Antibody Fv variants against a helix-and-loop surface of L-dopachrome isomerase

The surface covered by the binder comprised two helical stretches and several nearby loops of L-dopachrome isomerase from Gammaproteobacteria. The binder was an antibody Fv, made of heavy-chain and light-chain variable domains. All structures and binding outcomes described here were computed predictions, and none was measured.

Target sequence: MPYLNITTNQSVTDENALLKAASKTVASASGKPESYVMIRLNHNVAMSFAGSTDPAAILDYRSLGLPADRKAFSDALCTLIEQQIGVSGSRTYISMTDSERQNWGWDHSTF

Starting Fv sequences: VH: QVQLVQSGAEVKKPGASVKVSCKAFGYTFTSYNIHWVRQAPGQGLEWVGWIYPSTALTNYAQKFQGRVTMTRDTSISTAYMELSRLRSDDTAVYYCARLDVATASLDIWGQGTMVTVSS VL: DIQMTQSPSSVSASVGDRVTIACRASESINTVLNWYQQRPGKAPQLLIYAASSLHSGVPSRFSGSGSGTDFTLTINSLQPEDFATYYCQQFFESPYTFGGGTKLEIK

Structure prediction before any mutation:
């Protein structure tokens, strides 16, 4: 069950286009069915990184398992953010959390 | 018309490498993962791995980790699978197939490439 | 890894018969199960995705059912072109394993 929470200090004018692009990217890059992908967007959030309020983003990724090649996965997510929001990978953090099936609830049960 | 066209049959000796190509037609190549699936003679289907052409991100079955490399050339809409240190039990038909993430299924298959590994 | 067990490994049937093929997963895959048809000498073709959804162009005599660990493919009123090998595949988690196949032969 992939969950990606996107937070940025940039304005996103077409929220639906971003959500759609992010969902397809996460499904493709994680190998999980898109029907299980959840995307959350927080934009126009006050942020600083390295003492600067220049464009920045943080991505919180949670799933049942993580891709074996975390570096390449980070690259896929940074590419998404650069293309859709215009924030450089050098000002983007990505946190990745692996969850066990029993710790992930859905539809009155767990996975 | 949407299709995947693979390179021709290969005959290799044990210890060699083989590189199979898979050219995409009629759709946006970078938007869909390409999966590789093999089938030994008279046997079932075995998943090898996938590549995401947009970024070249890959995922391999553990059995092939260290011997398989999947790449792509987006300028010619072509995916590649290279298998090294071949042995006789690598003899199989190798298929590429397109993943539709919305259905989580392999909806378009290449015609297959026979790879024969014999002394 | 999630193992997929198909049964039977082969079945003989006549044109017009109803055939049911079973697929069992070693752990829950919800409904993330596909069925493929492979005719002799040909690449596999998608029949059913998400356990029960027919792929575009697939005849309505094919149906799929199940969730969790137990799944079935049913072919109503077999036609000559249906004599092939059928594979289930889970797509819930990597590696995306296939069942061993069920060969459907003419009686």
């Amino acid at each position: 069950m992939p969950y990606l929470n996107i937070t940025t200090n940039q304005s996103v004018t077409d929220e639906n286009a971003l959500l759609k692009a992010a969902s397809k990217t996460v499904a493709s890059a994680s190998g999980k069915p898109e029907s299980y992908v959840m995307i959350r967007l927080n934009h126009n959030v006050a942020m600083s990184f390295a003492g600067s309020t220049d464009p920045a983003a943080i991505l919180d990724y949670r799933s049942l398992g993580l891709p074996a090649d975390r570096k390449a996965f980070s690259d896929a997510l940074c590419t998404l953010i650069e293309q859709q929001i215009g924030v450089s990978g050098s000002r983007t953090y990505i946190s990745m959390t692996d969850s066990e099936r029993q710790n992930w609830g859905w539809d009155h049960s767990t996975f | 018309q949407v299709q995947l066209v693979q390179s021709g049959a290969e005959v290799k000796k044990p210890g060699a490498s083989v590189k199979v190509s898979c050219k995409a037609f009629g759709y946006t190549f970078t938007s869909y993962n390409i999966h590789w699936v093999r089938q030994a003679p008279g046997q079932g289907l075995e998943w090898v791995g996938w590549i995401y052409p947009s970024t070249a991100l890959t995922n391999y079955a553990q059995k092939f980790q260290g011997r398989v490399t999947m790449t792509r050339d987006t300028s010619i809409s072509t995916a590649y699978m290279e298998l090294s240190r071949l042995r006789s039990d690598d003899t199989a038909v190798y298929y590429c197939a397109r993943l539709d993430v919305a259905t989580a299924s392999l909806d378009i298959w290449g015609q297959g490439t026979m790879v024969t590994v014999s002394s | 890894d999630i193992q997929m067990t198909q049964s039977p490994s082969s079945v003989s049937a006549s044109v017009g018969d109803r055939v049911t093929i079973a697929c069992r997963a070693s752990e829950s895959i919800n409904t993330v199960l596909n069925w493929y048809q492979q005719r002799p000498g040909k690449a596999p073709q998608l029949l059913i995705y998400a356990a029960s959804s027919l792929h575009s162009g697939v005849p309505s005599r094919f149906s799929g059912s199940g969730s969790g660990t137990d799944f079935t493919l049913t072919i109503n009123s077999l036609q000559p072109e249906d004599f092939a090998t059928y594979y289930c595949q889970q797509f819930f988690e990597s590696p995306y394993t296939f069942g061993g196949g069920t060969k459907l032969e003419i009686k």

Residues were numbered sequentially along each chain, not by an antibody convention. In the starting model, the heavy-chain binding loops (CDRs) lay over target A27 to E34 and the helix bearing A72 and A76, while the light-chain loops reached target Y36, R101, W106 and F111. Each variant was made from, and compared with, the best design so far, called the baseline.

Heavy-chain V101A lowered predicted affinity relative to the starting baseline. In CDR-H3, the valine had rested against target A27 and E34, with a hydrogen bond between its backbone and that of E34. The variant could not be placed reliably, but alanine's lone methyl group may have been too small to maintain that packing. Valine was retained.

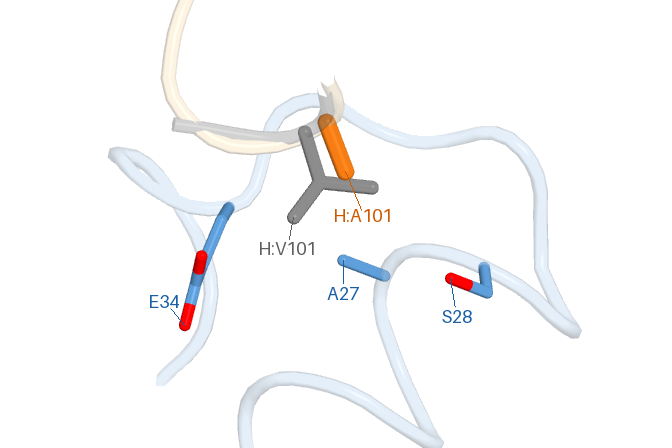
Heavy-chain V101A is shown with the old side chain in gray, the new one in orange, and target A27, S28 and E34 in blue. Here and below, any dashes link polar atoms that lie close in one sampled model; the text goes by what most predictions agree on, which may be fewer bonds.

With heavy-chain Y52Q, predicted binding deteriorated sharply, and the mutation was dropped. The CDR-H2 tyrosine had covered target S28 and A29. No dependable pose emerged for the variant, although a flexible, polar glutamine would plausibly cover these small residues less well than a flat ring.

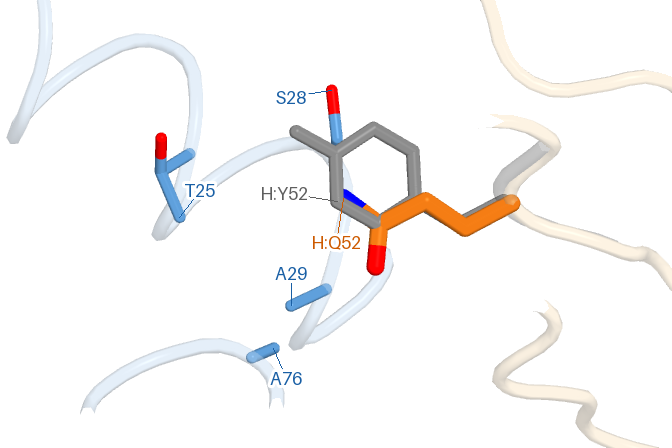
Heavy-chain Y52Q is overlaid on the baseline pose near target T25, S28, A29 and A76.

Heavy-chain A102K was predicted to leave the Fv a far poorer binder and was not kept. This CDR-H3 alanine had only grazed target E34. Lysine might have been expected to pair with that glutamate, but the model settled on no clear arrangement. A lack of room for the long side chain was one possible cause.

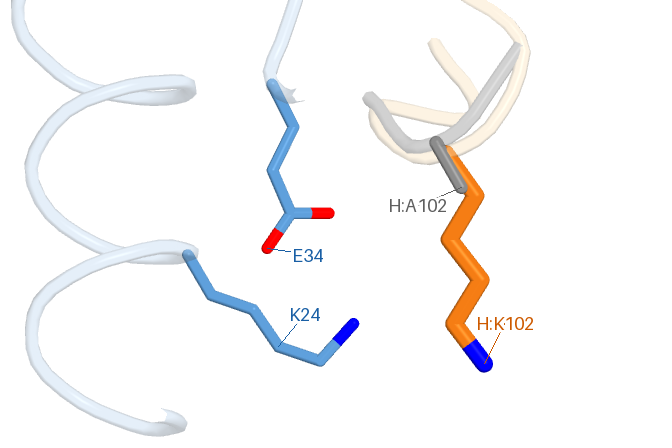
Heavy-chain A102K is overlaid on the baseline pose beside target K24 and E34.

The sequence containing heavy-chain L57F, V101T and A102P bound far more loosely in the prediction and was set aside. The CDR-H2 leucine had nestled against target A29, A72 and F73, while both CDR-H3 residues had adjoined E34. A bulkier ring or a proline-constrained backbone could have disturbed the fit, but the pose was uncertain and no single mutation could be blamed.

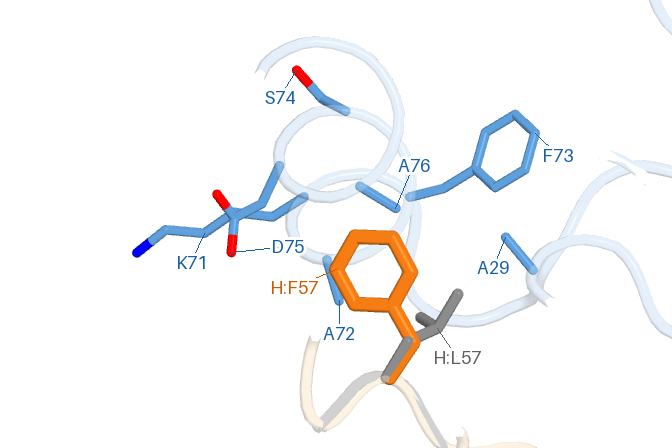
Heavy-chain L57F is overlaid on the baseline pose near target A29 and K71 to A76.

The variant with light-chain N30Y and Y96T probably bound more strongly, according to the model. In CDR-L1, asparagine had hydrogen-bonded to target Y36 and touched W106. Tyrosine instead lay against W106 and F111 and hydrogen-bonded to the backbone of T110 and F111. In CDR-L3, Y96T gave up a hydrogen bond to the target G31 backbone. Heavy-chain L57 also lost target F73, and light-chain F92 lost target Y36. The added aromatic packing may have outweighed these losses, and both mutations entered the baseline.

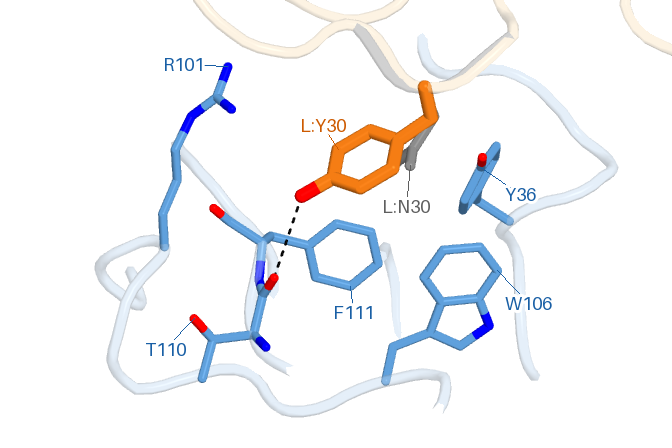
Light-chain N30Y is shown with target Y36, R101, W106, T110 and F111.

Light-chain F91M raised predicted affinity and was carried forward. The CDR-L3 phenylalanine had brushed target G31 and P33, whereas methionine brushed only P33, and neighboring light-chain F92 lost its contact with target R101. These changes did not explain the gain.

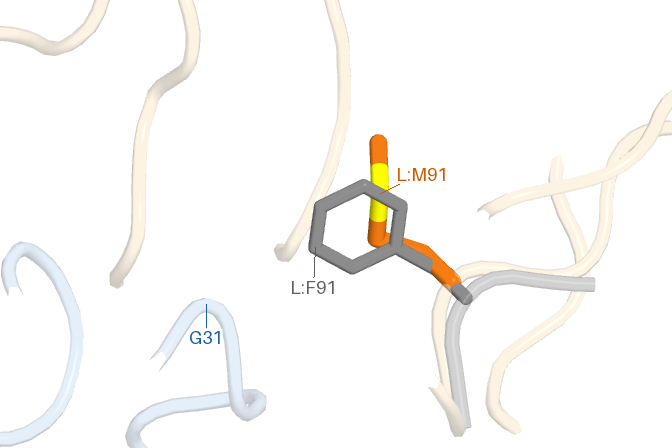
Light-chain F91M is shown beside target G31.

With heavy-chain Y52V and T55I and light-chain Y30R, modelled binding deteriorated greatly, so the baseline stood. The new heavy-chain residues still met target S28 and A76, respectively. Arginine kept the contact with target W106 but lost F111, its hydrogen bond moving to the T110 backbone, while light-chain F92 regained target R101. Removing two aromatic rings may have been costly, though the mutations were not separated.

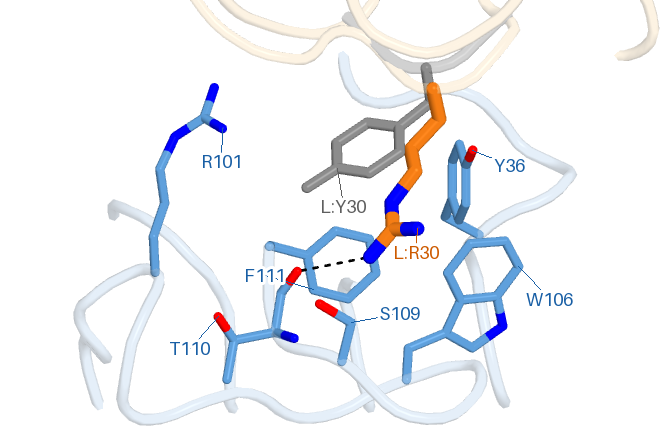
Light-chain Y30R is shown with target Y36, R101, W106 and S109 to F111.

Heavy-chain W50T and Y52L together were predicted to make a much poorer binder and were discarded. In CDR-H2, the tryptophan had lain over target A29 and G31, and the tyrosine over S28. The variant had no trustworthy pose, but its smaller side chains presumably could not cover this stretch as the rings had.

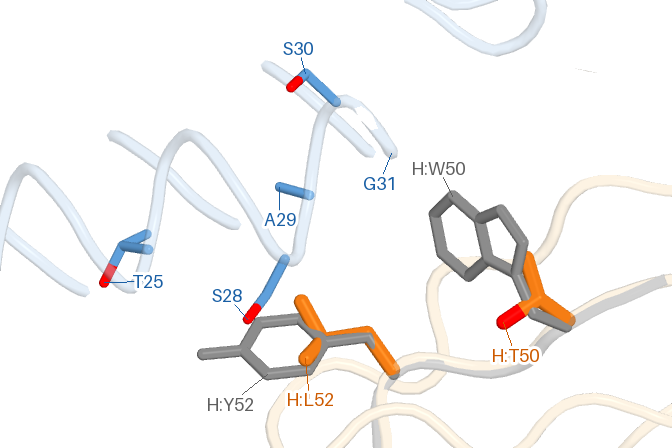
Heavy-chain W50T and Y52L are overlaid on the baseline pose near target T25 and S28 to G31.

The sequence containing light-chain F92H was computed to bind more loosely, and phenylalanine stayed. That CDR-L3 ring had contacted target M1 and F111, whereas histidine touched and hydrogen-bonded to Y36. The salt bridge from light-chain E27 to target R101 also disappeared, as did the contact of heavy-chain W50 with target A29. The new polar interaction apparently did not repay these losses.

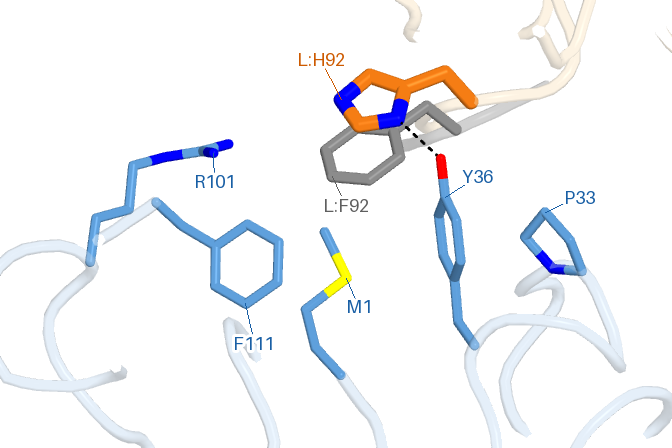
Light-chain F92H is shown with target M1, P33, Y36, R101 and F111.

The variant with heavy-chain Y32W and V101Q and light-chain Y30M was expected to bind far less strongly and was not adopted. Heavy-chain Y32 had only skimmed target K24, but heavy-chain V101 had fitted against A27, S28 and E34, and light-chain Y30 against W106 and F111. Altering two well-packed sites may have caused the decline, although the new contacts could not be assigned with confidence.

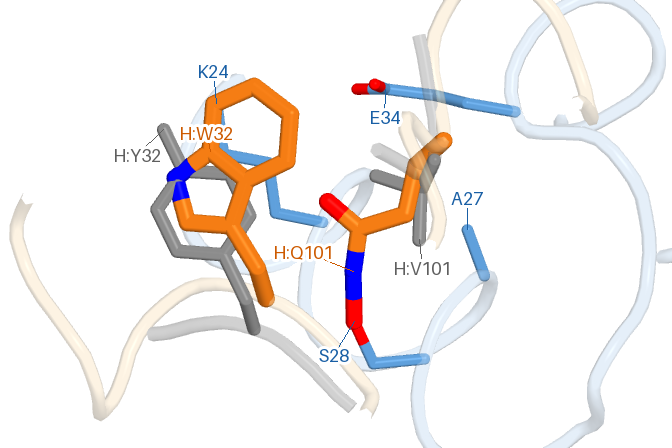
Heavy-chain V101Q and Y32W are shown with target K24, A27, S28 and E34.

Combining heavy-chain N33L and Y52T with light-chain S28W lowered predicted affinity steeply, leaving the baseline unchanged. Both heavy-chain residues had touched target S28, and the asparagine had hydrogen-bonded to its backbone, which a leucine side chain cannot do. The light-chain serine had made only marginal contact with target R101. A weakened hold on target S28 was a plausible cause, but there was no reliable pose to support it.

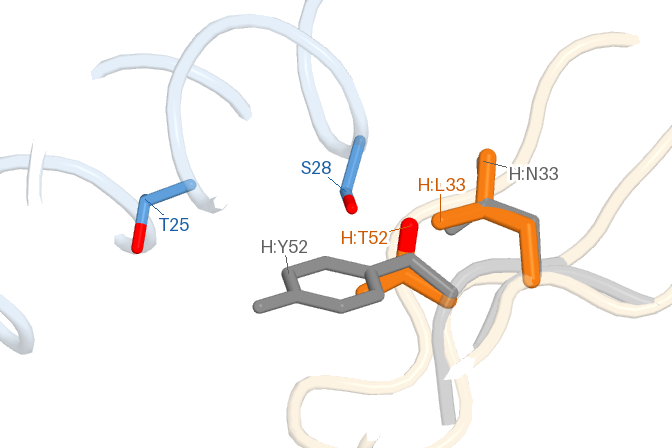
Heavy-chain Y52T and N33L are overlaid on the baseline pose beside target T25 and S28.

With heavy-chain V101D and light-chain Y30N, computed binding deteriorated, and neither mutation was kept. Aspartate still touched target A27 and formed a salt bridge with K24 and a hydrogen bond with S28, but the packing and backbone bond with E34 were lost. The restored asparagine engaged target Y36 and W106 without reaching F111. Heavy-chain Y52 regained target A29. The contacts gained seemed to be worth less than those surrendered at E34 and F111.

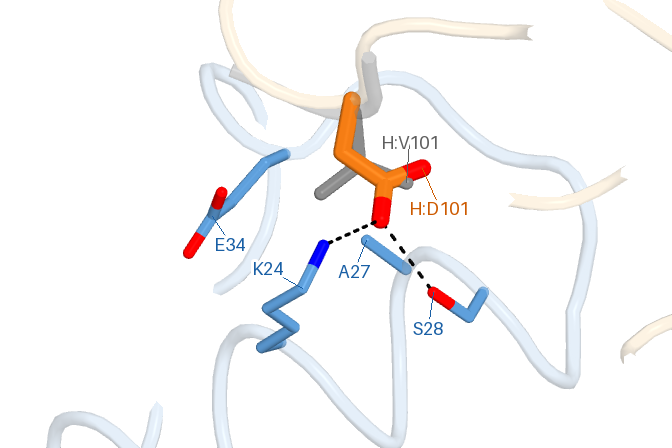
Heavy-chain V101D is shown with target K24, A27, S28 and E34.

Heavy-chain T55V was predicted to make the Fv a far better binder and joined the baseline. The CDR-H2 threonine had touched target A76, whereas valine lay against both D75 and A76, and heavy-chain Y52 picked up target A29. Valine has nearly the shape of threonine, with a methyl in place of the hydroxyl. It probably sat against this helix without the cost of stripping water from a polar group.

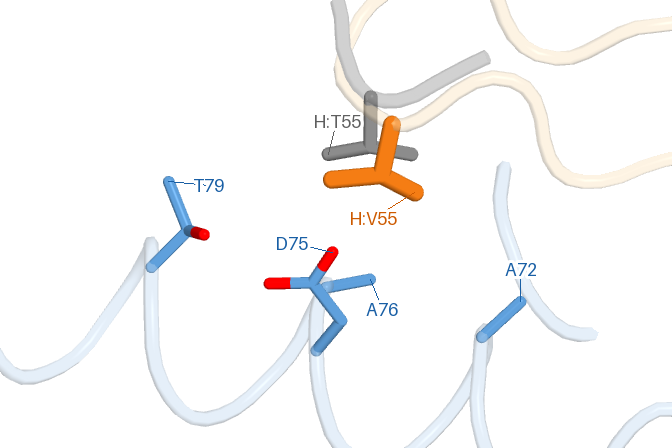
Heavy-chain T55V is shown with target A72, D75, A76 and T79.

The sequence containing heavy-chain S54L and V101T and light-chain T96Y bound more tightly in the prediction and became the baseline. Leucine reached target T79, where serine had made no lasting contact. Threonine, branched like valine, stayed against target A27 and E34 and hydrogen-bonded to E34, as did the backbone of heavy-chain A102. The restored tyrosine recovered its hydrogen bond to the target G31 backbone. Elsewhere, light-chain Y30 gained target Y36, and light-chain E27 lost its salt bridge to target R101. Each mutation added an interaction, so none could be credited alone.

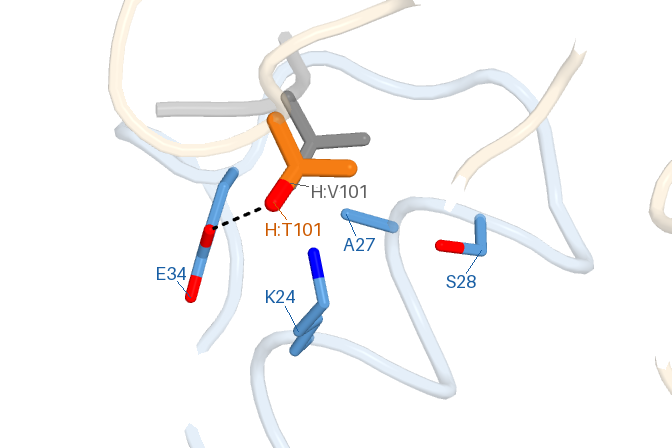
Heavy-chain V101T is shown with target K24, A27, S28 and E34.

The variant with heavy-chain V55I and light-chain F92S probably bound much less strongly, by the model's estimate, and was rejected. Isoleucine added target A72 to the contacts with D75 and A76, while serine traded packing against target M1 for a hydrogen bond to Y36. Heavy-chain A104 and light-chain V32 gained contacts with target P33 and Y36, respectively. The resemblance to light-chain F92H suggested that losing phenylalanine mattered, although isoleucine may also have crowded the helix.

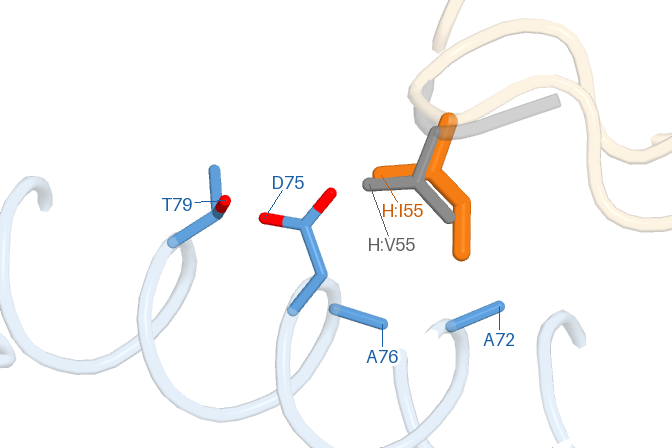
Heavy-chain V55I is shown with target A72, D75, A76 and T79.

Heavy-chain A104L greatly lowered predicted affinity, and alanine was retained. The CDR-H3 alanine had scarcely reached target P33. Leucine pressed against it, and heavy-chain V55 gained target A72. The added contacts did not account for the loss, though the larger side chain may have strained the fit of the loop.

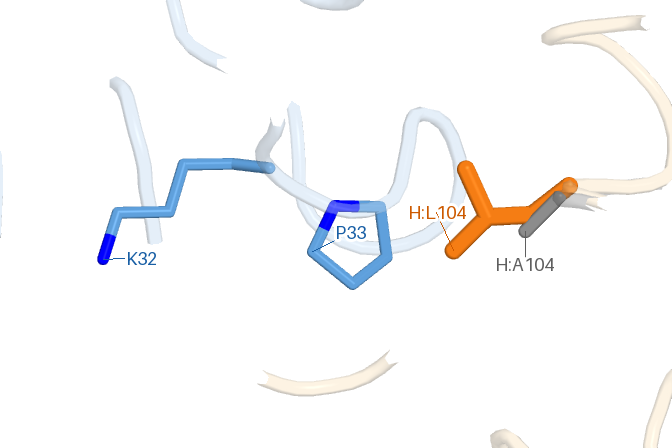
Heavy-chain A104L is shown beside target K32 and P33.

With heavy-chain Y52F, L57V and T101I, predicted binding fell far below the baseline, and the mutations were dropped. Phenylalanine kept target S28 and A29, while valine kept A29 and A72 but lost D69. Isoleucine touched target K24, A27, S28 and E34 without threonine's hydrogen bond. Backbone hydrogen bonds from heavy-chain S31 to target K24 and from heavy-chain A102 to target E34 also vanished, and light-chain Y30 lost target Y36. New packing of heavy-chain W50 against target A29 and S30 apparently did not compensate.

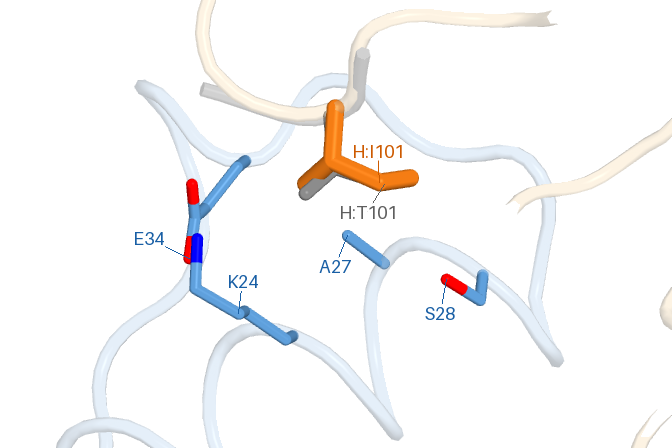
Heavy-chain T101I is shown with target K24, A27, S28 and E34.

The best design overall carried heavy-chain S54L, T55V and V101T and light-chain N30Y and F91M, with light-chain Y96 restored. It was predicted to bind far better than the start, and its interface was modelled with confidence.

Final Fv sequences: VH: QVQLVQSGAEVKKPGASVKVSCKAFGYTFTSYNIHWVRQAPGQGLEWVGWIYPLVALTNYAQKFQGRVTMTRDTSISTAYMELSRLRSDDTAVYYCARLDTATASLDIWGQGTMVTVSS VL: DIQMTQSPSSVSASVGDRVTIACRASESIYTVLNWYQQRPGKAPQLLIYAASSLHSGVPSRFSGSGSGTDFTLTINSLQPEDFATYYCQQMFESPYTFGGGTKLEIK

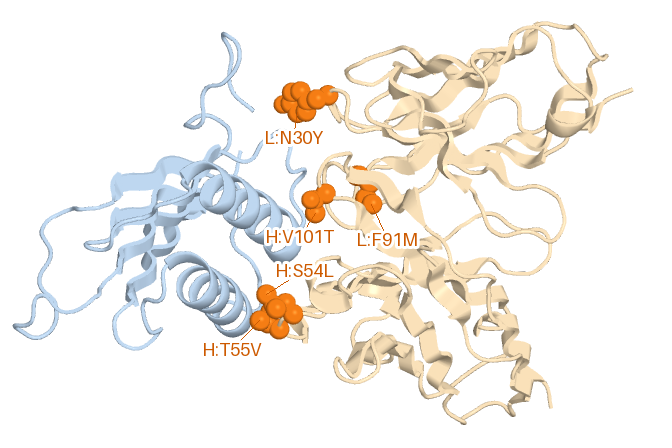
The whole final complex is shown with the target in pale blue, the binder in pale orange, and side chains that differ from the start as orange spheres.

Taken together, the predictions favored aromatic cover over target S28, A29 and G31, supplied by heavy-chain W50 and Y52, with heavy-chain N33 and light-chain Y96 hydrogen-bonding to the backbone there. Along target A72 to T79, they favored aliphatic side chains at heavy-chain 54, 55 and 57, with the clearest evidence for valine at 55. Near target P33 and E34, they favored a compact, branched valine or threonine at heavy-chain 101 and alanines at 102 and 104.

On the light-chain side, the preferred design set Y30 against target Y36, W106 and F111, F92 against target M1, and E93 in a salt bridge with target R101. Methionine was favored at light-chain 91 for reasons the contacts left open. Single mutations argued against glutamine at heavy-chain 52, alanine at 101, lysine at 102 and leucine at 104, and against histidine at light-chain 92. Other substitutions were disfavored only in combination. Extra contacts did not reliably improve predicted binding, particularly when they came with added bulk or displaced existing interactions.